# Mutating a minibinder against a Streptomyces DUF317 protein

The target is a DUF317 domain-containing protein from Streptomyces, and the sequence used may represent a single domain of it.

Target sequence: MTVELSSAGFRTTTERLRLHDWLLGPGQATEVIDAFPAANGDFHFIVDDRADTHIASADGRFYLGHFPAGRPGAEREGWVLAVTGTARTPGYKIVFDPDTPARLVARTVSEVLATAERL

The site is a face of the target's sheet, including H44, I46, H54, A56, Y63, V80, A82 and K93. It is bordered by loops bearing R50, A58 to R61, R71 to E77, and T84 to A87. The binder has 94 residues and meets this surface with its own strands and loops.

Starting binder: MSLKKKFVKELEKLKKKYNAFLDVEYDEDGDVASIIMLIPGTGFVTVDADEDGMEASVYDLKKEKLIVLNLDEEKAKKLLKWIDEDRKEYEENN

Structure prediction before any mutation:
């Protein structure tokens, strides 16, 4: 089968980017919660009296905070993911703006939680 | 030195002592705005700070309890002591 290549049947990189939906929509915070394993005691889920959500691993090494209105004094921190390090390897922090699409936060959580065990 | 600065200095000592995670964010005036501290085996502390003071949210993994404190000098000392004592207990048991 021979396919004729023409400008009408072939999109350039610029045309593909123009058609891309960069905004993704906000989604819902439950998409992030669903990225965690089913209830098995590995994670503690806490909602505080400000309605902010805190998720911590049972070993205290992973943290995800959800601050729907941002944090007082740090309003750009809508979600905060943090992992403590070791003596050799520093921990890290990832901050998401309040308007970050929930699916991106959820995929980041899934990637962190999917880290393969070192052989 | 301000209570905020003294508190951060003490947290830095605990970070070094226990290889904890500590992140301190500052506002445009260079004043403490937020803190996140993770202490393996013990829990986490988050602090939201403004010109009126510091509000800490403290989660104890063993008790599965979150408490909220408006930190003054006395409460800050008690919190620092709790972190130090609980982490020593964790290391002795692990």
């Amino acid at each position: 089968m021979t396919v004729e290549l023409s400008s009408a049947g072939f999109r350039t990189t610029t045309e593909r980017l123009r058609l891309h939906d960069w905004l993704l929509g906000p989604g819902q915070a439950t998409e992030v919660i669903d990225a965690f394993p089913a209830a098995n005691g590995d994670f503690h889920f806490i909602v505080d009296d400000r309605a902010d959500t805190h998720i911590a691993s049972a070993d205290g090494r992973f943290y995800l905070g959800h601050f729907p209105a941002g944090r007082p004094g740090a309003e750009r921190e809508g979600w905060v993911l943090a992992v403590t390090g070791t003596a050799r390897t520093p921990g890290y922090k990832i901050v998401f703006d309040p308007d970050t699409p929930a699916r991106l936060v959820a995929r980041t959580v899934s990637e962190v939680l999917a880290t393969a065990e070192r052989l | 030195m301000s209570l905020k600065k003294k508190f951060v200095k003490e947290l830095e000592k605990l970070k070094k002592k226990y290889n904890a995670f500590l992140d301190v964010e500052y506002d445009e005036d260079g004043d403490v705005a937020s803190i996140i501290m993770l202490i393996p085996g013990t829990g986490f502390v988050t602090v939201d700070a403004d010109e009126d003071g510091m509000e800490a949210s403290v989660y104890d993994l063993k008790k599965e309890k979150l408490i909220v404190l408006n930190l003054d000098e006395e409460k800050a000392k008690k919190l620092l002591k709790w972190i130090d004592e609980d982490r020593k207990e964790y290391e002795e048991n692990n």

All structures and outcomes here are computed, and none has been checked by experiment. Each candidate is built on, and compared with, the best design up to that point, called the baseline. Mutations always refer to the binder.

## 1. I35L

Binder I35, in strand 2, only grazes target R71. With leucine in its place the candidate ranks higher, and I35L enters the baseline. L35 is just as marginal a contact, although binder A33 now packs against target P72. The benefit may come from a subtle adjustment of the strand.

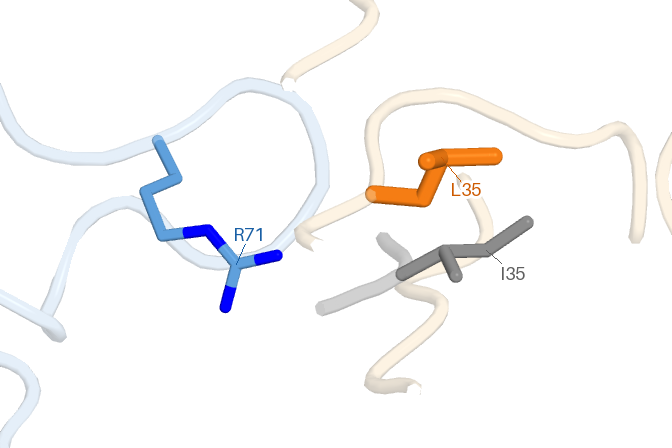
I35L beside target R71, with the old side chain in gray, the new one in orange and target residues in blue. Dashes in these pictures mark polar contacts in a single prediction; the discussion ignores those that don't recur across predictions.

## 2. S34D

Binder S34, also in strand 2, rests on target P72 and hydrogen-bonds to its backbone. S34D is predicted to impair binding and is dropped. Aspartate gains a salt bridge with target R71, but the hydrogen bond disappears, as does the packing of binder A33 on P72. A carboxylate cannot donate a hydrogen bond as a hydroxyl does, which probably costs more than the charge pair returns.

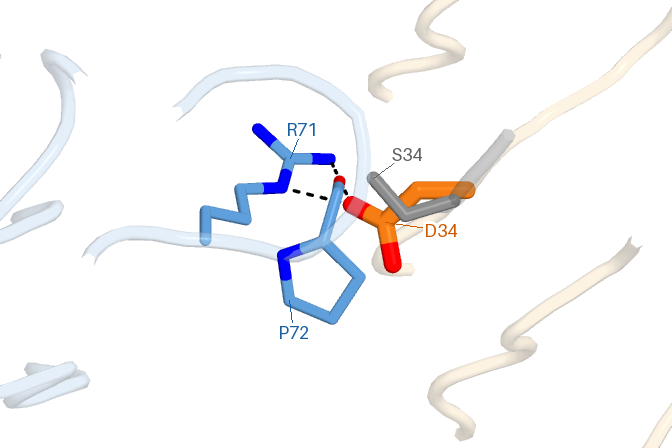
S34D with target R71 and P72.

## 3. V47I

Binder V47, in strand 3, has no persistent contact with the target in the baseline. Predicted binding is essentially unchanged by V47I, so valine stays. Isoleucine makes no lasting contact either, and its extra carbon seems to be accommodated without effect.

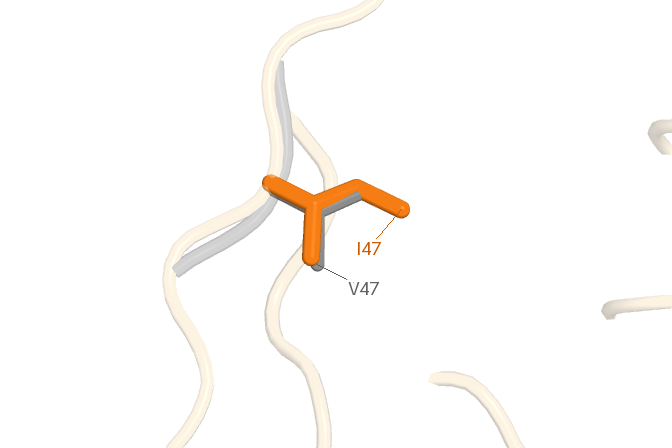
V47I, with no target residue near enough to draw.

## 4. F44E and T46I

Both mutations lie in binder strand 3, where F44 packs against target I46, H54, A56 and Y63, and T46 brushes target H54 and Y63. This candidate is expected to be a much weaker binder and is discarded.

Binder E44 leaves the phenylalanine's partners and hydrogen-bonds to target H44, while the new isoleucine packs on target H54. Binder F21, I36 and D48 also lose packing contacts. Replacing an aromatic ring with a charge on a largely nonpolar patch is a plausible cause, though this pair cannot separate the two mutations.

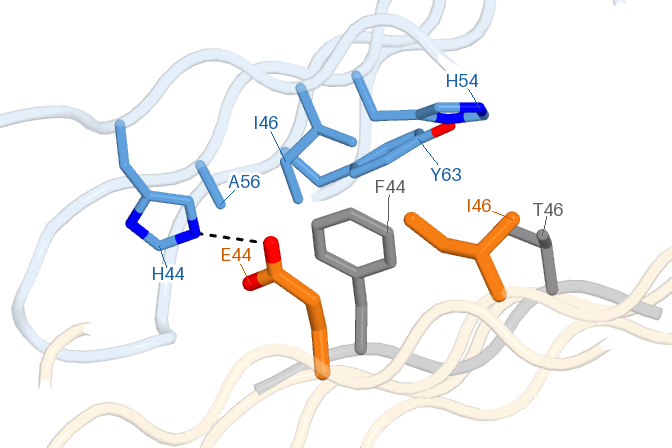
F44E and T46I with target H44, I46, H54, A56 and Y63.

## 5. A33V and Y59L

Binder A33, in strand 2, touches target P72. Binder Y59, in strand 4, lies against target H44 and I46 and hydrogen-bonds to H44. Mutating both makes the candidate rank far lower, and the baseline stands. The complex cannot be modelled with confidence, so no new contacts can be described. Leucine lacks both the ring and the hydroxyl of tyrosine, but this result alone does not identify the responsible mutation.

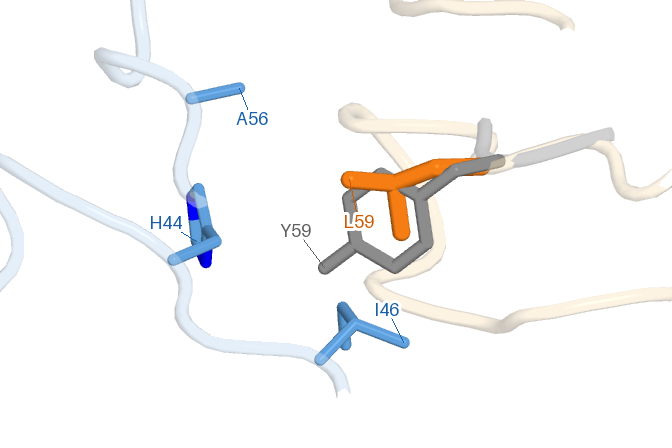
Y59L with target H44, I46 and A56.

## 6. A33V

Here A33V is made alone, at the binder position that touches target P72. The candidate ranks about level with the baseline and is not adopted. Valine keeps that contact and reaches target G73, while binder E25 loses its salt bridge to target K93. Since A33V is tolerated, Y59L is the likely source of the loss in candidate 5.

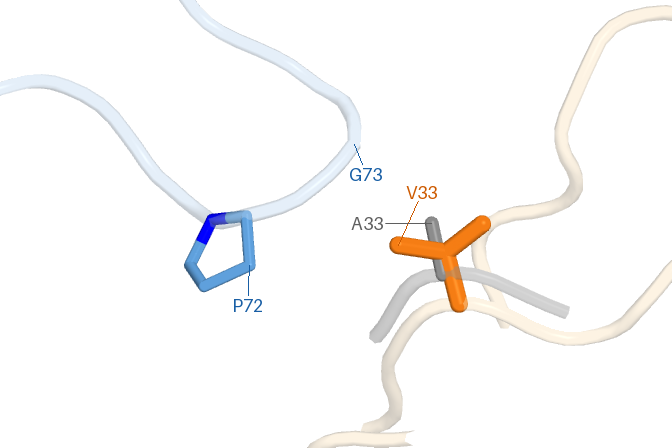
A33V with target P72 and G73.

## 7. P40R

Binder P40 sits in the loop after strand 2, packed against target R61 and T84. Predicted binding is sharply reduced by P40R, and proline is retained. Arginine still touches R61 but loses T84, and it places two positive charges close together. Repulsion may contribute, as may the loss of proline's constraint on the loop.

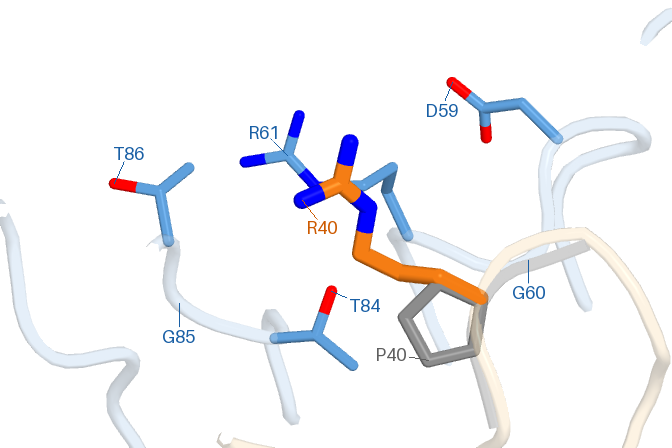
P40R with target D59 to R61 and T84 to T86.

## 8. L61H

Binder L61, in the loop after strand 4, packs on target H44 and A58. The histidine variant ranks far lower and is set aside. H61 holds no steady contact with the target, suggesting that a flat, polar ring is a poor substitute for leucine's nonpolar branches here.

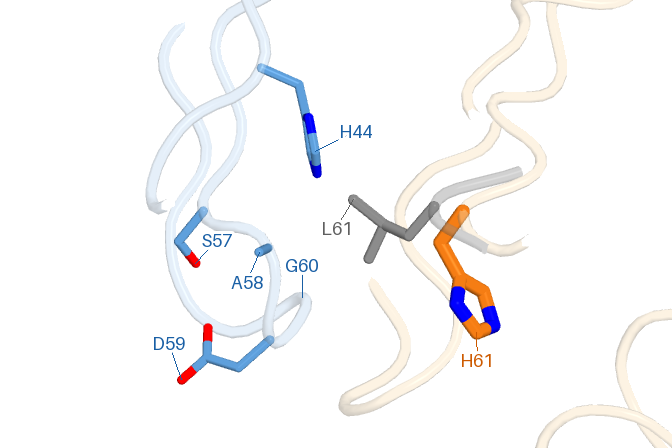
L61H with target H44 and S57 to G60.

## 9. F44V

This mutation puts valine in place of binder F44, whose ring contacts target I46, H54, A56 and Y63. It is predicted to impair binding severely and is not kept. V44 only skims A56 and Y63, and no longer reaches I46 or H54. Hydrophobicity alone thus appears insufficient: taken with candidate 4, the result suggests that this patch needs a large ring to cover it.

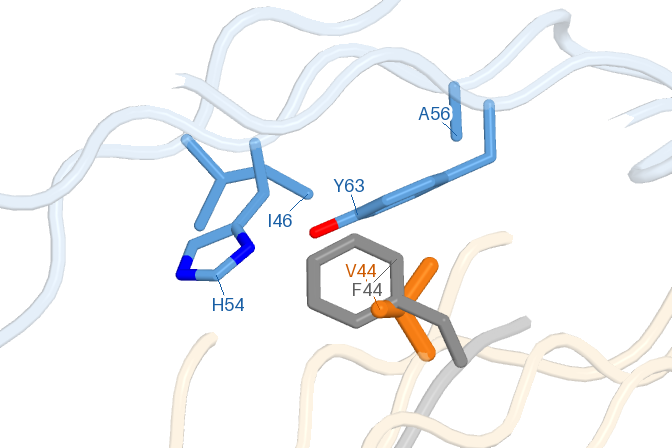
F44V with target I46, H54, A56 and Y63.

## 10. E91D

Binder E91 lies in helix 2 and makes no sustained contact with the target. E91D is predicted to improve binding and joins I35L in the baseline. The shorter aspartate keeps the negative charge and likewise stays clear of the target, so the contacts offer no explanation.

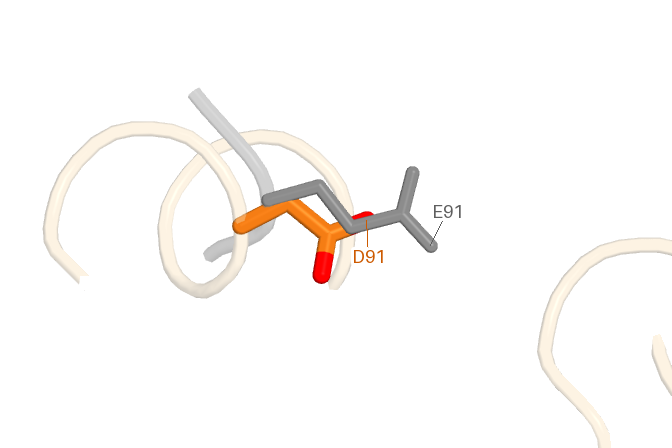
E91D, with no target residue within drawing range.

## 11. P40A

Alanine now replaces binder P40, the loop residue resting on target R61 and T84. The candidate is expected to be a far weaker binder, and the baseline is unchanged. A40 makes only glancing contact with target D59, G60, R61 and T84, and new contacts from binder N19 and F21 do not compensate. Because alanine is neutral, repulsion cannot be the whole explanation at this position. Proline's shape or rigidity probably matters.

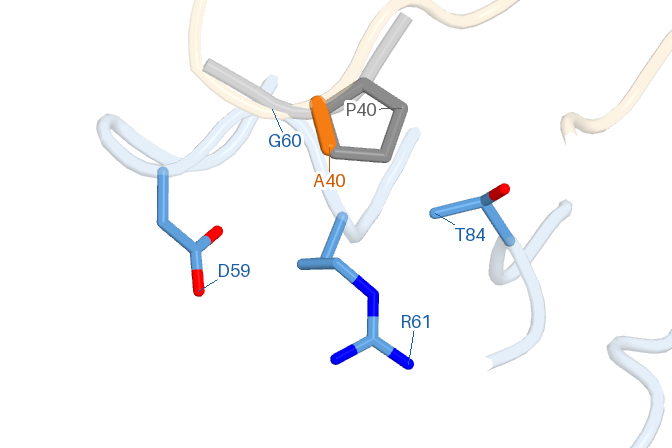
P40A with target D59, G60, R61 and T84.

## 12. D48L

Binder D48, in strand 3, packs on target R50 and P72 and forms a salt bridge with R50. With D48L the candidate ranks much lower and is rejected. Leucine preserves the packing but cannot pair with the arginine. Elsewhere, binder A33 loses target P72, and binder L38 trades target G60 and R61 for A82. The salt bridge may help hold the binder in position.

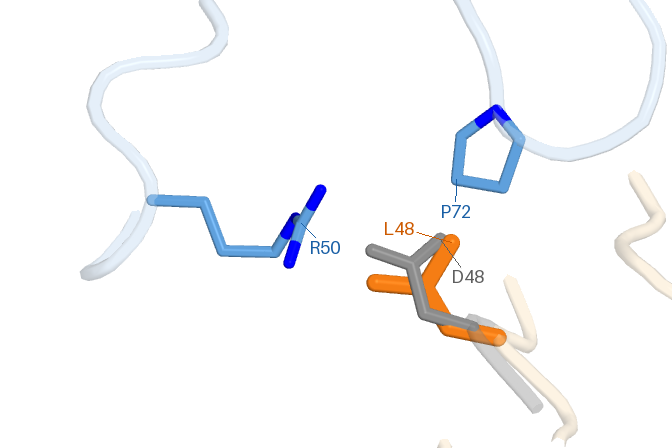
D48L with target R50 and P72.

## 13. P40T and E64N

Binder P40 contacts target R61 and T84, while binder E64, in strand 5, lies against target H44. Predicted binding is greatly reduced for the double mutant, and neither mutation is carried forward. T40 packs on R61 and hydrogen-bonds to T84, and N64 hydrogen-bonds to H44, but binder L38 loses its contact with R61. The earlier substitutions at position 40 point to the missing proline, although E64N is not tested alone.

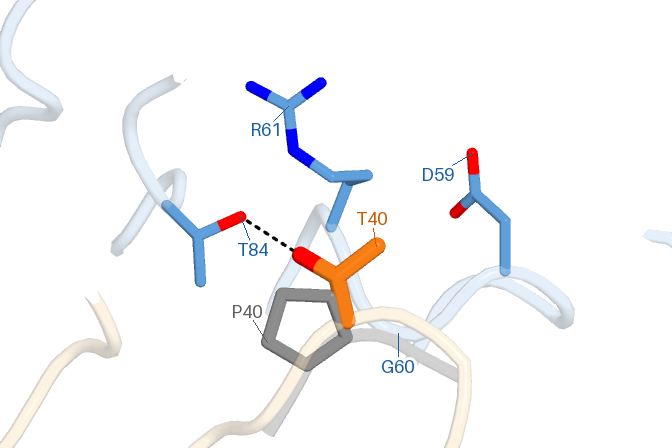
P40T with target D59, G60, R61 and T84.

## 14. E25K and S57E

Binder E25, in strand 1, forms salt bridges with target R71 and K93, packs on G73 and A74, and lies near the like-charged E77. Binder S57, in strand 4, has no stable target contact. The candidate ranks higher, and both mutations enter the baseline.

K25 pairs with target E77 and packs on R71, G73 and A74, though it now faces the positive charges of R71 and K93. E57 forms a salt bridge with target R50 despite the nearby target D48. Backbone hydrogen bonds also appear, from binder E55 to R50 and from binder D23 to R71. Fuller engagement of these arginines may explain the gain, but neither mutation can be credited individually.

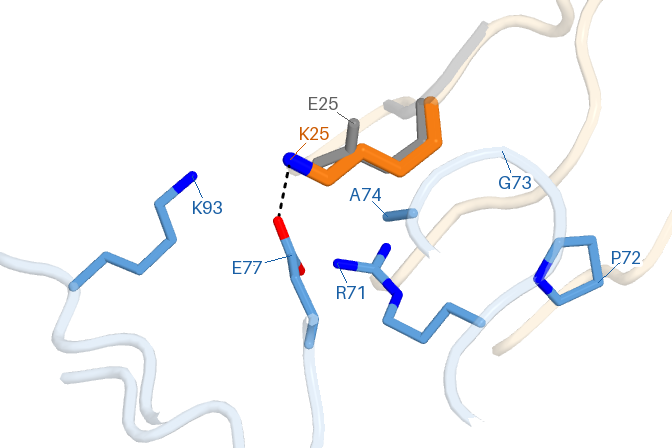
E25K with target R71 to A74, E77 and K93.

## 15. N19D and Y26L

Binder N19, in the loop before strand 1, packs on target T86, and binder Y26, in strand 1, just reaches target G73. Together the mutations leave predicted binding about the same, and they are not retained. D19 only brushes target T84 to A87, and L26 remains at the fringe of G73. Both positions seem peripheral.

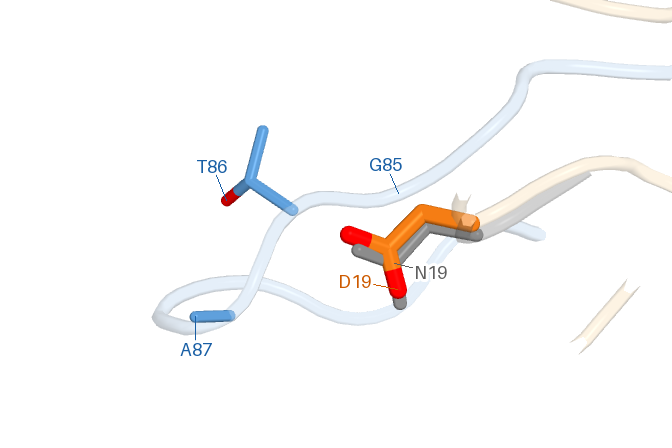
N19D with target G85, T86 and A87.

## 16. A20G

Binder A20, in the same loop, makes faint contact with target T84. A20G ranks roughly equal to the baseline, which keeps its alanine. Glycine is similarly marginal at T84. Binder L66 gains packing on target D48, while binder L38 loses target G60, R61 and F62, with little apparent net effect.

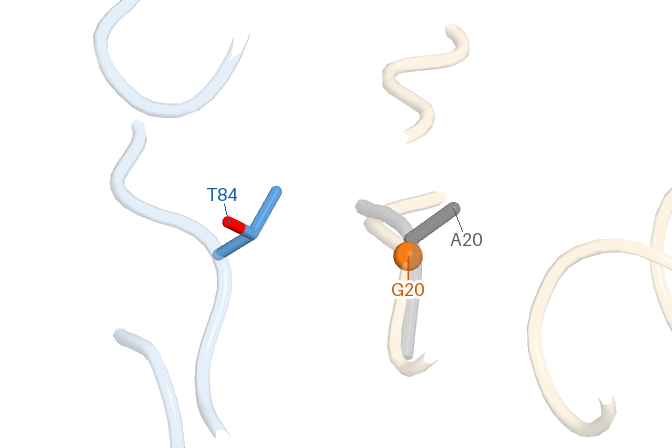
A20G with target T84.

## The final design and what the target favors

The best design is candidate 14, carrying E25K, I35L, S57E and E91D. It ranks far higher than the starting binder, and its interface is predicted with confidence.

Final binder: MSLKKKFVKELEKLKKKYNAFLDVKYDEDGDVASLIMLIPGTGFVTVDADEDGMEAEVYDLKKEKLIVLNLDEEKAKKLLKWIDEDRKEYDENN

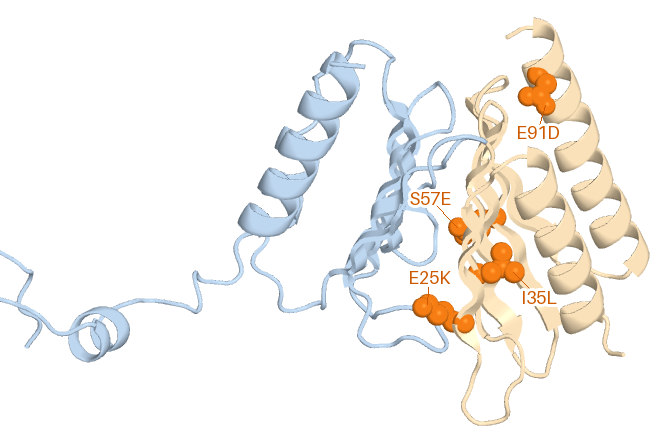
The final complex, with the target in pale blue, the binder in pale orange and the side chains that differ from the start as orange spheres.

The predictions favor a large aromatic residue at binder position 44, covering target I46, H54, A56 and Y63. Around target H44 they favor leucine at binder position 61 and, by inference, tyrosine at 59. Proline is preferred at binder position 40, against target R61 and T84. Binder F21, I36 and L38 supply further nonpolar packing, and G41 hydrogen-bonds to the backbone of target D59, but these four are untested.

Among polar contacts, the predictions favor an acidic residue at binder position 48 facing target R50, and serine at 34 for the backbone of target P72. Binder K25 and E57, paired with target E77 and R50, are favored as a combination. The gains from L35 and D91 have no clear source in their own contacts.

The changes to avoid are shrinking binder F44, replacing P40, making L61 polar and removing the charge of binder D48. In these models, a new salt bridge or hydrogen bond seldom makes up for losing a side chain that already fits.